A protein surface that mixes charged side chains with exposed aromatic and aliphatic ones poses a double problem: a binder must cover the greasy parts while leaving each charge either a partner or access to water. The target here, an archaeal DUF488 domain-containing protein, presented such a surface to a nanobody. All structures and binding effects described below were computed, and none was measured at the bench.

Target sequence: MQIEKTVYDKRSTSDGKRILAMRLWPRGVRKESIDLWLKDVGTNRELIKDWKAGNVTRAQYEKRYNIDMKGELQRKLVKEIADYARAGPITLLCSCKDPNTCHRSLLKTLVEAEL

Starting nanobody: QVQLVESGGGLVQAGGSLRLSCAASGFTVRFYNMAWFRRAPGKEREFVAYIRGLRGITEYTDSVKGRFTISRDHAKNTVSLQMNSLRPEDTAVYYCAKVFSINPDDVDYWGQGTRVTVSA

Backbone model:
Amino acid sequence: MQIEKTVYDKRSTSDGKRILAMRLWPRGVRKESIDLWLKDVGTNRELIKDWKAGNVTRAQYEKRYNIDMKGELQRKLVKEIADYARAGPITLLCSCKDPNTCHRSLLKTLVEAEL
Amino acid sequence: QVQLVESGGGLVQAGGSLRLSCAASGFTVRFYNMAWFRRAPGKEREFVAYIRGLRGITEYTDSVKGRFTISRDHAKNTVSLQMNSLRPEDTAVYYCAKVFSINPDDVDYWGQGTRVTVSA
């Protein structure tokens, strides 16, 4: 399971299943570049707003994201992502350049706990 | 190339059964979300049944719950709709769909459709 690519990076066979984890479909992205869109494991809109405005620290962002991922739907989706990860390569995608400054690293940790 | 080809439609009397099949090419059905939709004469296309994830989580529109069953066959690369206790209001063209999100309305590929007619 990899998180190094953005949604804008060209597909390669090593990507496996390309899973988009964003609440809104990113501008300029074609449907063919994404295998599965799981919007409900993306950062919720209020948290994105607070993060981009500089109103939360990284620690506060992580806490709020992880609490949000404890929702009934989110827990089911994390388990479904784990199922795909067991079956073959997957790539978790977002529009952010650095996976360590967005939710992809947190989502990876949650999925790994289900493996 | 992704292709979806439905079969198994026809004429059946009320209370009868039909099994629709959707043959997929260009992708492996087991690894993707799949749905059936239908369009009755003079109406808009509506959701019928959905199967998602590797565990095969299913959802149905209320009017078909307990009568219709969606399933996948990995070996044949098909998705099927078993329709039991058919009613005249089930008369429609049925469409197989490949879905790219958890919301079944987010369809990226449609089949051509297969006609089902349920006579009184």

Residues are numbered sequentially along each chain, without an antibody numbering scheme. At the start, the nanobody's CDR1 loop lay against target Lys17 and Asp35, and CDR2 met the helix bearing Glu80, Asp83 and Tyr84. CDR3 reached target Trp25, Lys31, Trp37 and Leu77. Each design was made from, and compared with, the best one so far, called the baseline.

N103S appeared beneficial to predicted binding. Neither the asparagine nor the smaller serine at this CDR3 position kept a steady contact with the target, so the contacts did not explain the gain. The mutation entered the baseline.

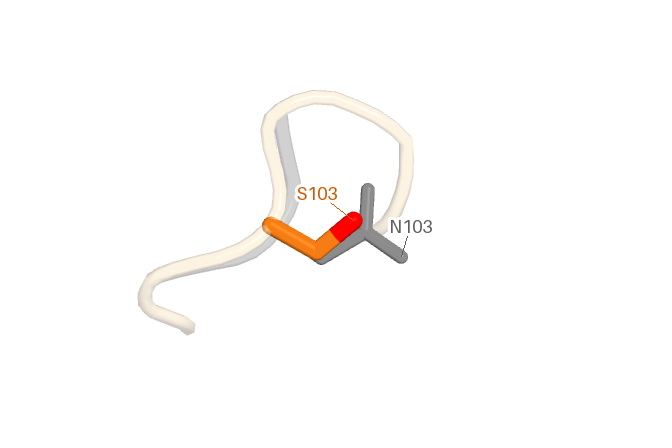
N103S, with the old side chain gray and the new one orange; target residues, blue in the close-ups, are too distant to appear here. Dashes in these pictures mark polar contacts in a single prediction; some don't hold up in repeat predictions, and the text doesn't count them.

For modelled binding to the target, Y32T/D106G was very harmful. In the baseline, binder Tyr32 in CDR1 lay against target Asp35 and hydrogen-bonded to it, while binder Asp106 in CDR3 formed a salt bridge with target Lys39. The mutant could not be placed reliably. Threonine lacks tyrosine's reach and glycine has no charge, so either mutation could have been responsible.

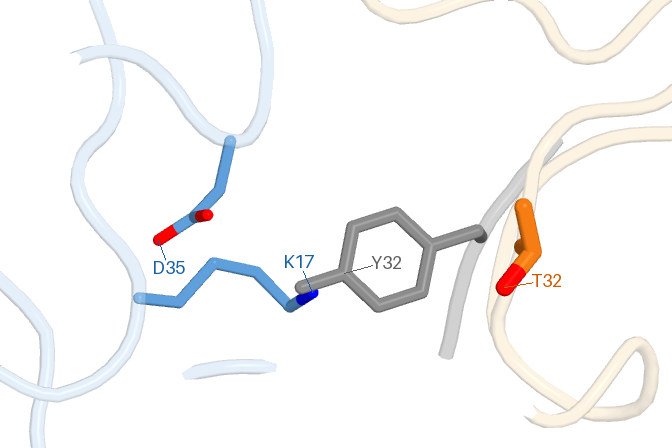
Y32T, shown with target Lys17 and Asp35.

The binder with S101T was a weaker predicted hit than the baseline. Threonine rested on target Trp37 as serine had, but the salt bridge from binder Asp106 to target Lys39 disappeared. The added methyl group may have nudged CDR3 out of position.

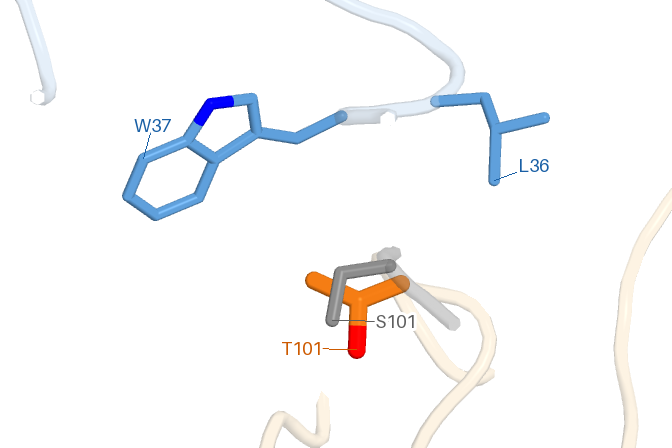
S101T beside target Leu36 and Trp37.

F100W appeared strongly detrimental to computed binding. Binder Phe100 in CDR3 had nestled against target Trp25, Lys31 and Trp37, with a hydrogen bond joining its backbone to that of Trp37. With tryptophan, no dependable complex emerged. The larger indole probably did not fit the space that the phenyl ring had occupied.

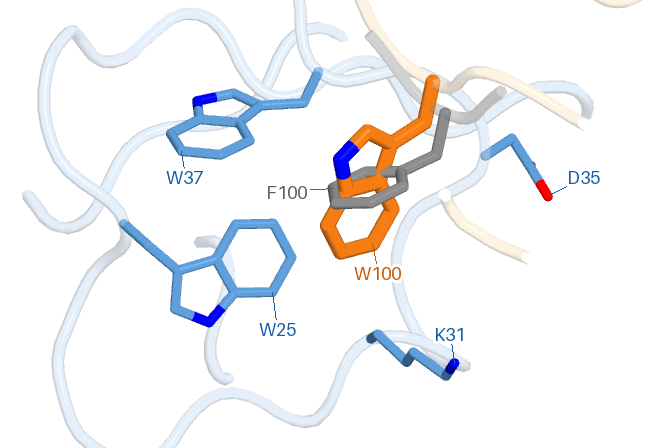
F100W among target Trp25, Lys31, Asp35 and Trp37.

For predicted binding, G53L/I57H was very harmful. In CDR2, Gly53 had only grazed target Glu80 and Tyr84, and Ile57 had brushed Glu80, yet the mutant's placement became uncertain. Glycine tolerates tight spaces and unusual backbone angles, which leucine may have disturbed, although the histidine could also have been at fault.

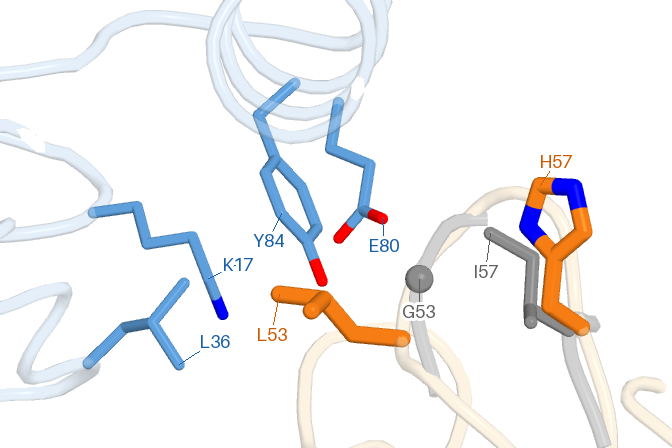
G53L/I57H laid onto the earlier design's pose, with target Lys17, Leu36, Glu80 and Tyr84.

The binder with D105F was a stronger predicted hit than the baseline. The mutation traded a negative charge in CDR3 for an aromatic ring, but neither side chain consistently touched the target, leaving the improvement unexplained. D105F was carried forward alongside N103S.

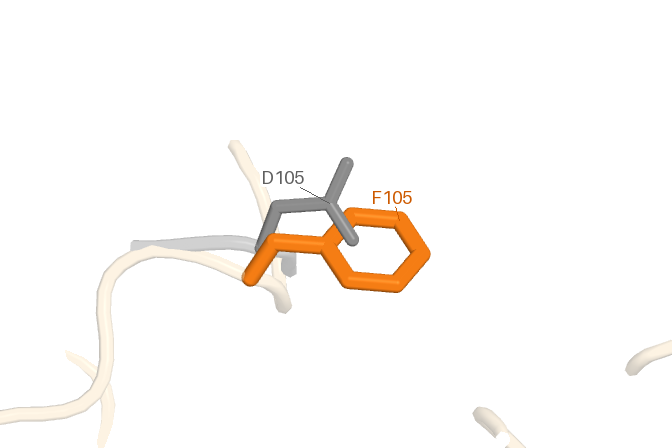
D105F, with no target residue near enough to draw.

F100Y/D106S appeared highly detrimental to modelled binding. Binder Phe100 had held its place against target Trp25, Lys31 and Trp37, whereas Asp106 only skimmed target Trp37 and Lys39 in this baseline. The mutant found no convincing orientation. Tyrosine's hydroxyl may have crowded the aromatic cluster, but its effect could not be separated from the loss of the aspartate.

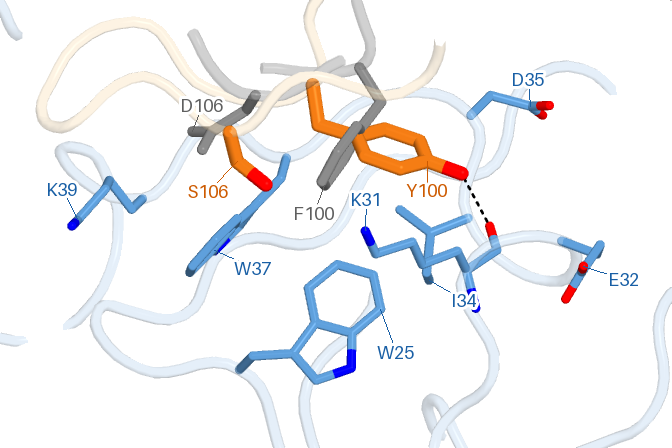
F100Y/D106S with nearby target residues, including Trp25, Lys31, Trp37 and Lys39.

For computed binding to the target, T28P/I102Y was beneficial. In CDR3, Ile102 had touched target Leu77, and tyrosine extended that contact to Leu73. Position 28 in CDR1 made no lasting contact before or after. A broad ring covering both leucines offered a plausible explanation, though proline might have helped by stiffening its loop. Both mutations joined the baseline.

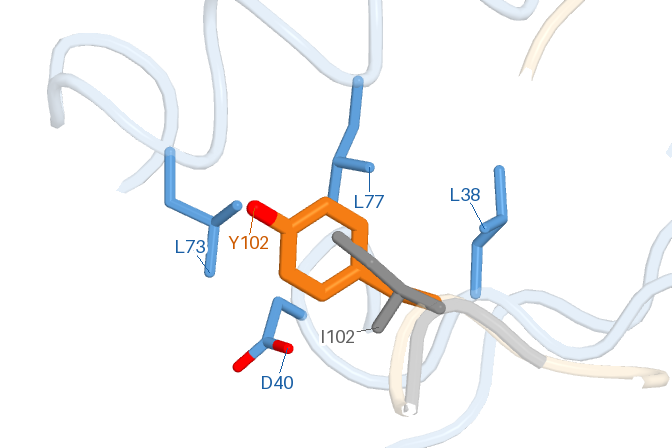
I102Y with target Leu38, Asp40, Leu73 and Leu77.

The binder with R52E/I57L was predicted to be a far weaker hit than the baseline. Its CDR2 had formed a salt bridge from Arg52 to target Glu80, which Ile57 touched only lightly. Afterwards, the complex was poorly defined. Facing one carboxylate with another was the likelier cause, although this design did not isolate it.

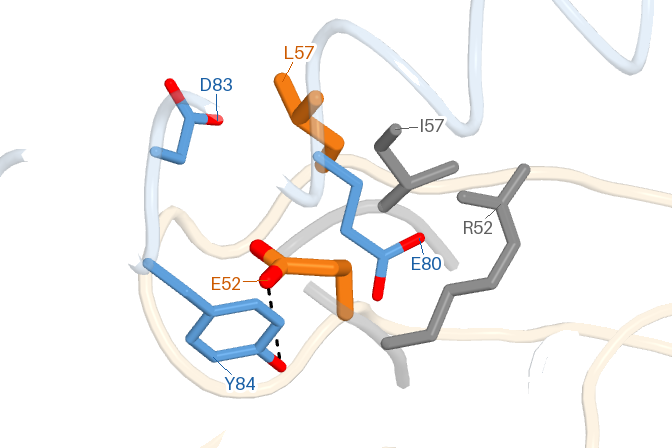
R52E/I57L near target Glu80, Asp83 and Tyr84.

D106L appeared severely detrimental to predicted binding. In this baseline, binder Asp106 again paired with target Lys39, and substituting leucine left no trustworthy arrangement of the two proteins. Leucine branches much as aspartate does but cannot complement a lysine, which suggested that the carboxylate mattered.

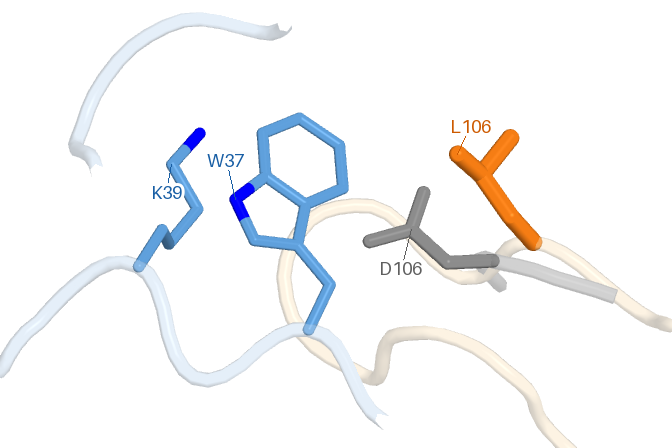
D106L beside target Trp37 and Lys39.

For modelled binding, I57V/S101L was very harmful. Binder Ile57 had made glancing contact with target Glu80, and Ser101 had sat against target Trp37; the mutant could not be positioned with confidence. Together with S101T, this hinted at little spare room around position 101, though valine's share remained unknown.

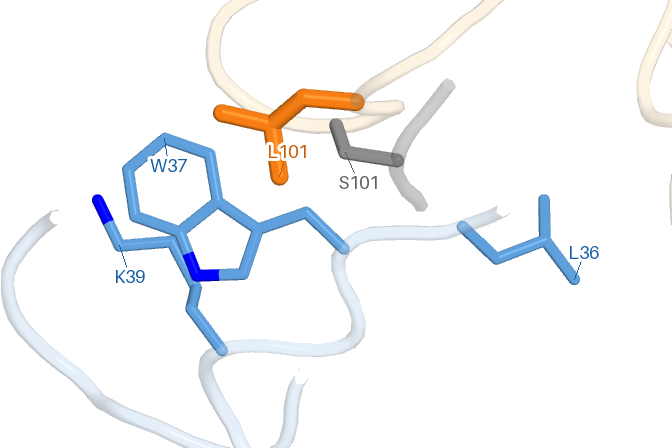
S101L with target Leu36, Trp37 and Lys39.

The binder with G53L/L54F was a much weaker computed hit than the baseline. In CDR2, Leu54 had lain across target Asp83 and Tyr84, with Gly53 just reaching Glu80 and Tyr84. No clear binding mode remained, perhaps because the added bulk crowded the helix. Both designs containing G53L thus fared badly, but neither tested it alone.

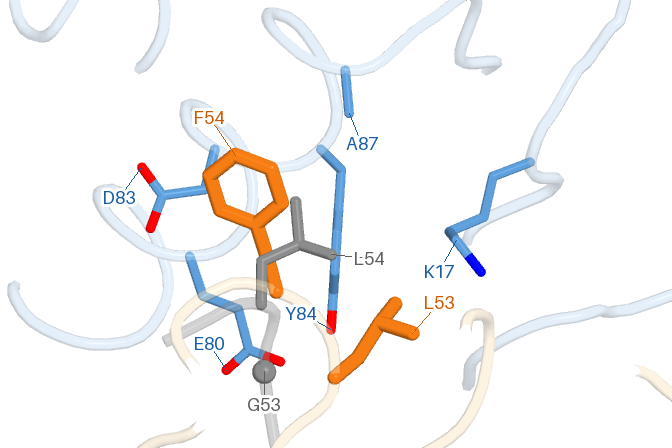
G53L/L54F with target Lys17, Glu80, Asp83, Tyr84 and Ala87.

Y32K appeared strongly detrimental to predicted binding. Binder Tyr32 had offered target Asp35 both a hydrogen bond and a surface to rest against. Lysine could in principle pair with an aspartate, yet the mutant had no reliable placement. A flexible, charged chain was apparently no substitute for a rigid ring bearing a hydroxyl.

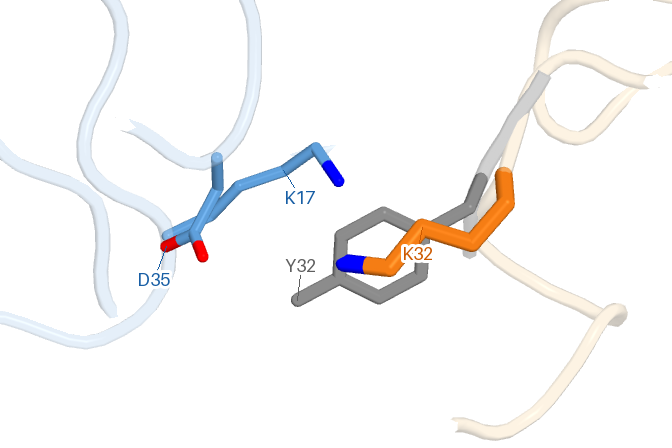
Y32K near target Lys17 and Asp35.

For computed binding to the target, R52Q was very harmful. Glutamine, shorter and neutral, could not reproduce the salt bridge from binder Arg52 to target Glu80, and the interface became uncertain. Read with R52E/I57L, this suggested that simply losing the arginine was costly, even without introducing repulsion.

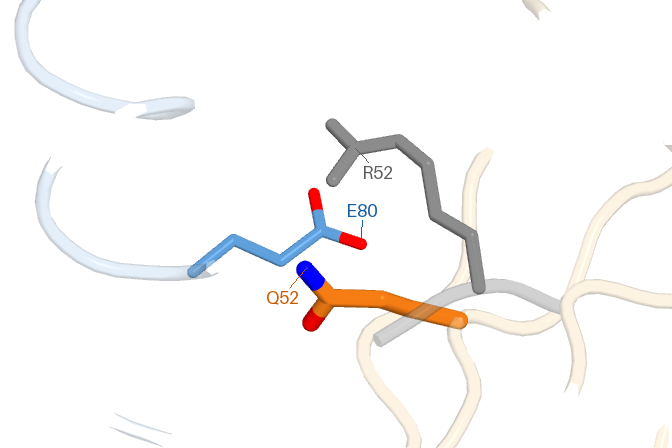
R52Q with target Glu80.

The binder with Y32T alone was a weaker predicted hit than the baseline. Threonine kept neither tyrosine's hydrogen bond to target Asp35 nor its packing, presumably because its hydroxyl sat too close to the backbone to reach. The setback was milder than with Y32T/D106G, consistent with an added cost from D106G, although the baselines differed.

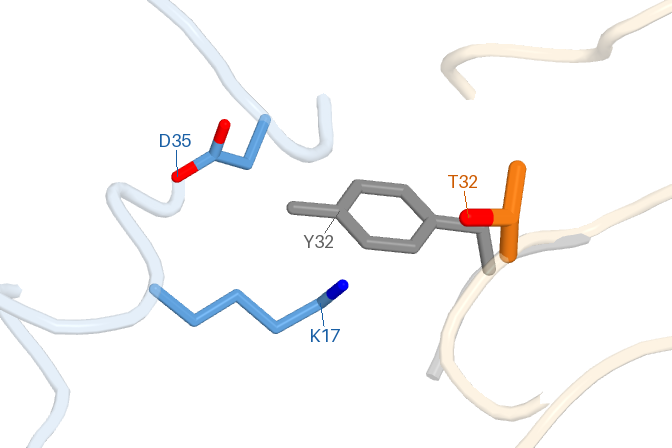
Y32T beside target Lys17 and Asp35.

L54S appeared highly detrimental to modelled binding. Binder Leu54 had covered target Asp83 and Tyr84, whereas serine reached only Tyr84. The large penalty suggested that leucine's nonpolar bulk mattered here; even a charged residue such as aspartate has carbon atoms to pack against.

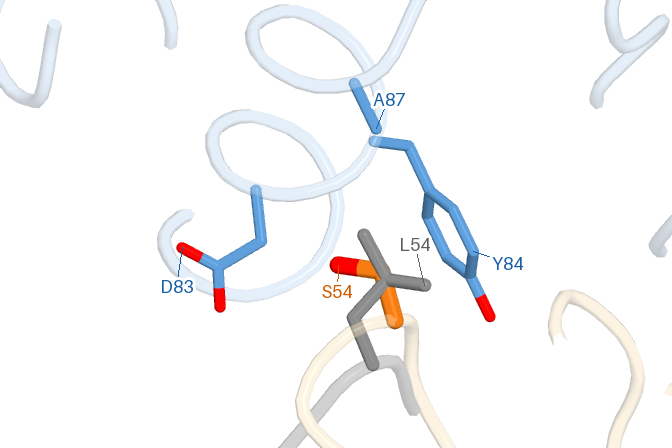
L54S with target Asp83, Tyr84 and Ala87.

For predicted binding, R55S was very harmful. Binder Arg55 in CDR2 had leaned on target Asp83 and formed a salt bridge with it, despite lying near the positively charged target Arg86. With serine, the nanobody had no well-defined position. Any relief from repulsion seemed to be outweighed by the lost pairing and packing.

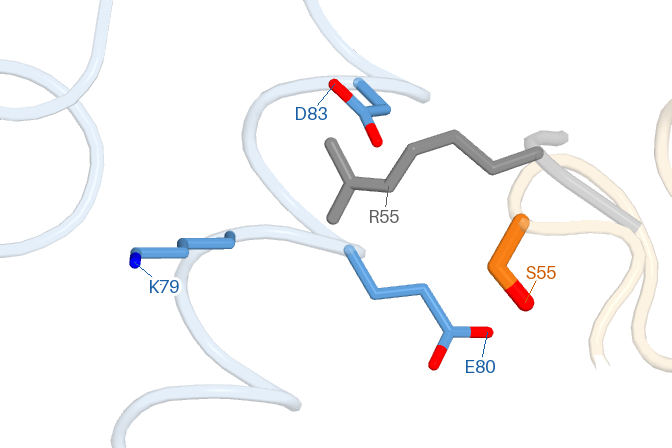
R55S near target Lys79, Glu80 and Asp83.

The best design overall carried T28P/I102Y/N103S/D105F. It was predicted to bind far better than the starting nanobody, and its interface was modelled with moderate confidence.

Final nanobody: QVQLVESGGGLVQAGGSLRLSCAASGFPVRFYNMAWFRRAPGKEREFVAYIRGLRGITEYTDSVKGRFTISRDHAKNTVSLQMNSLRPEDTAVYYCAKVFSYSPFDVDYWGQGTRVTVSA

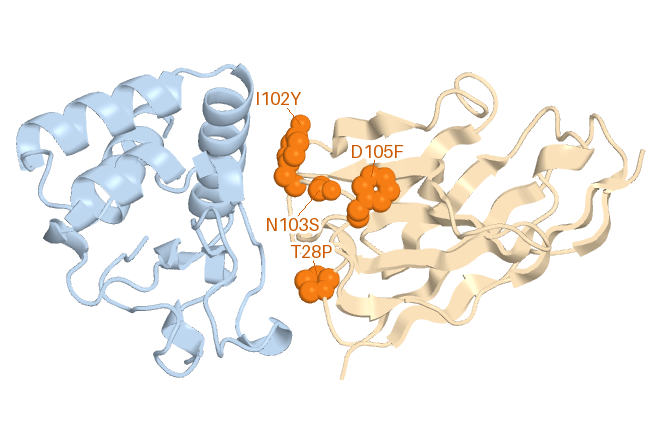
The final complex, with the target pale blue, the binder pale orange and the side chains changed by T28P/I102Y/N103S/D105F as orange spheres.

Taken together, the predictions favored a binder that matched the target's charges and fitted closely against its nonpolar patches. In CDR2, that meant arginines at 52 and 55 for target Glu80 and Asp83, with leucine at 54 across Asp83 and Tyr84. In CDR1, it meant tyrosine at 32 for target Asp35, beside a backbone hydrogen bond from binder Phe31 to target Lys17. CDR3 did best with phenylalanine at 100 against target Trp25, Lys31 and Trp37, a small serine at 101, and aspartate at 106 for target Lys39. Tyrosine at 102, spanning target Leu73 and Leu77, was favored together with binder Pro28, while Ser103 and Phe105 helped without steady contacts. The predictions argued against removing the paired charges, shortening the side chain at 32 or 54, or enlarging the one at 100 or 101, and, less certainly, against adding bulk around binder Gly53.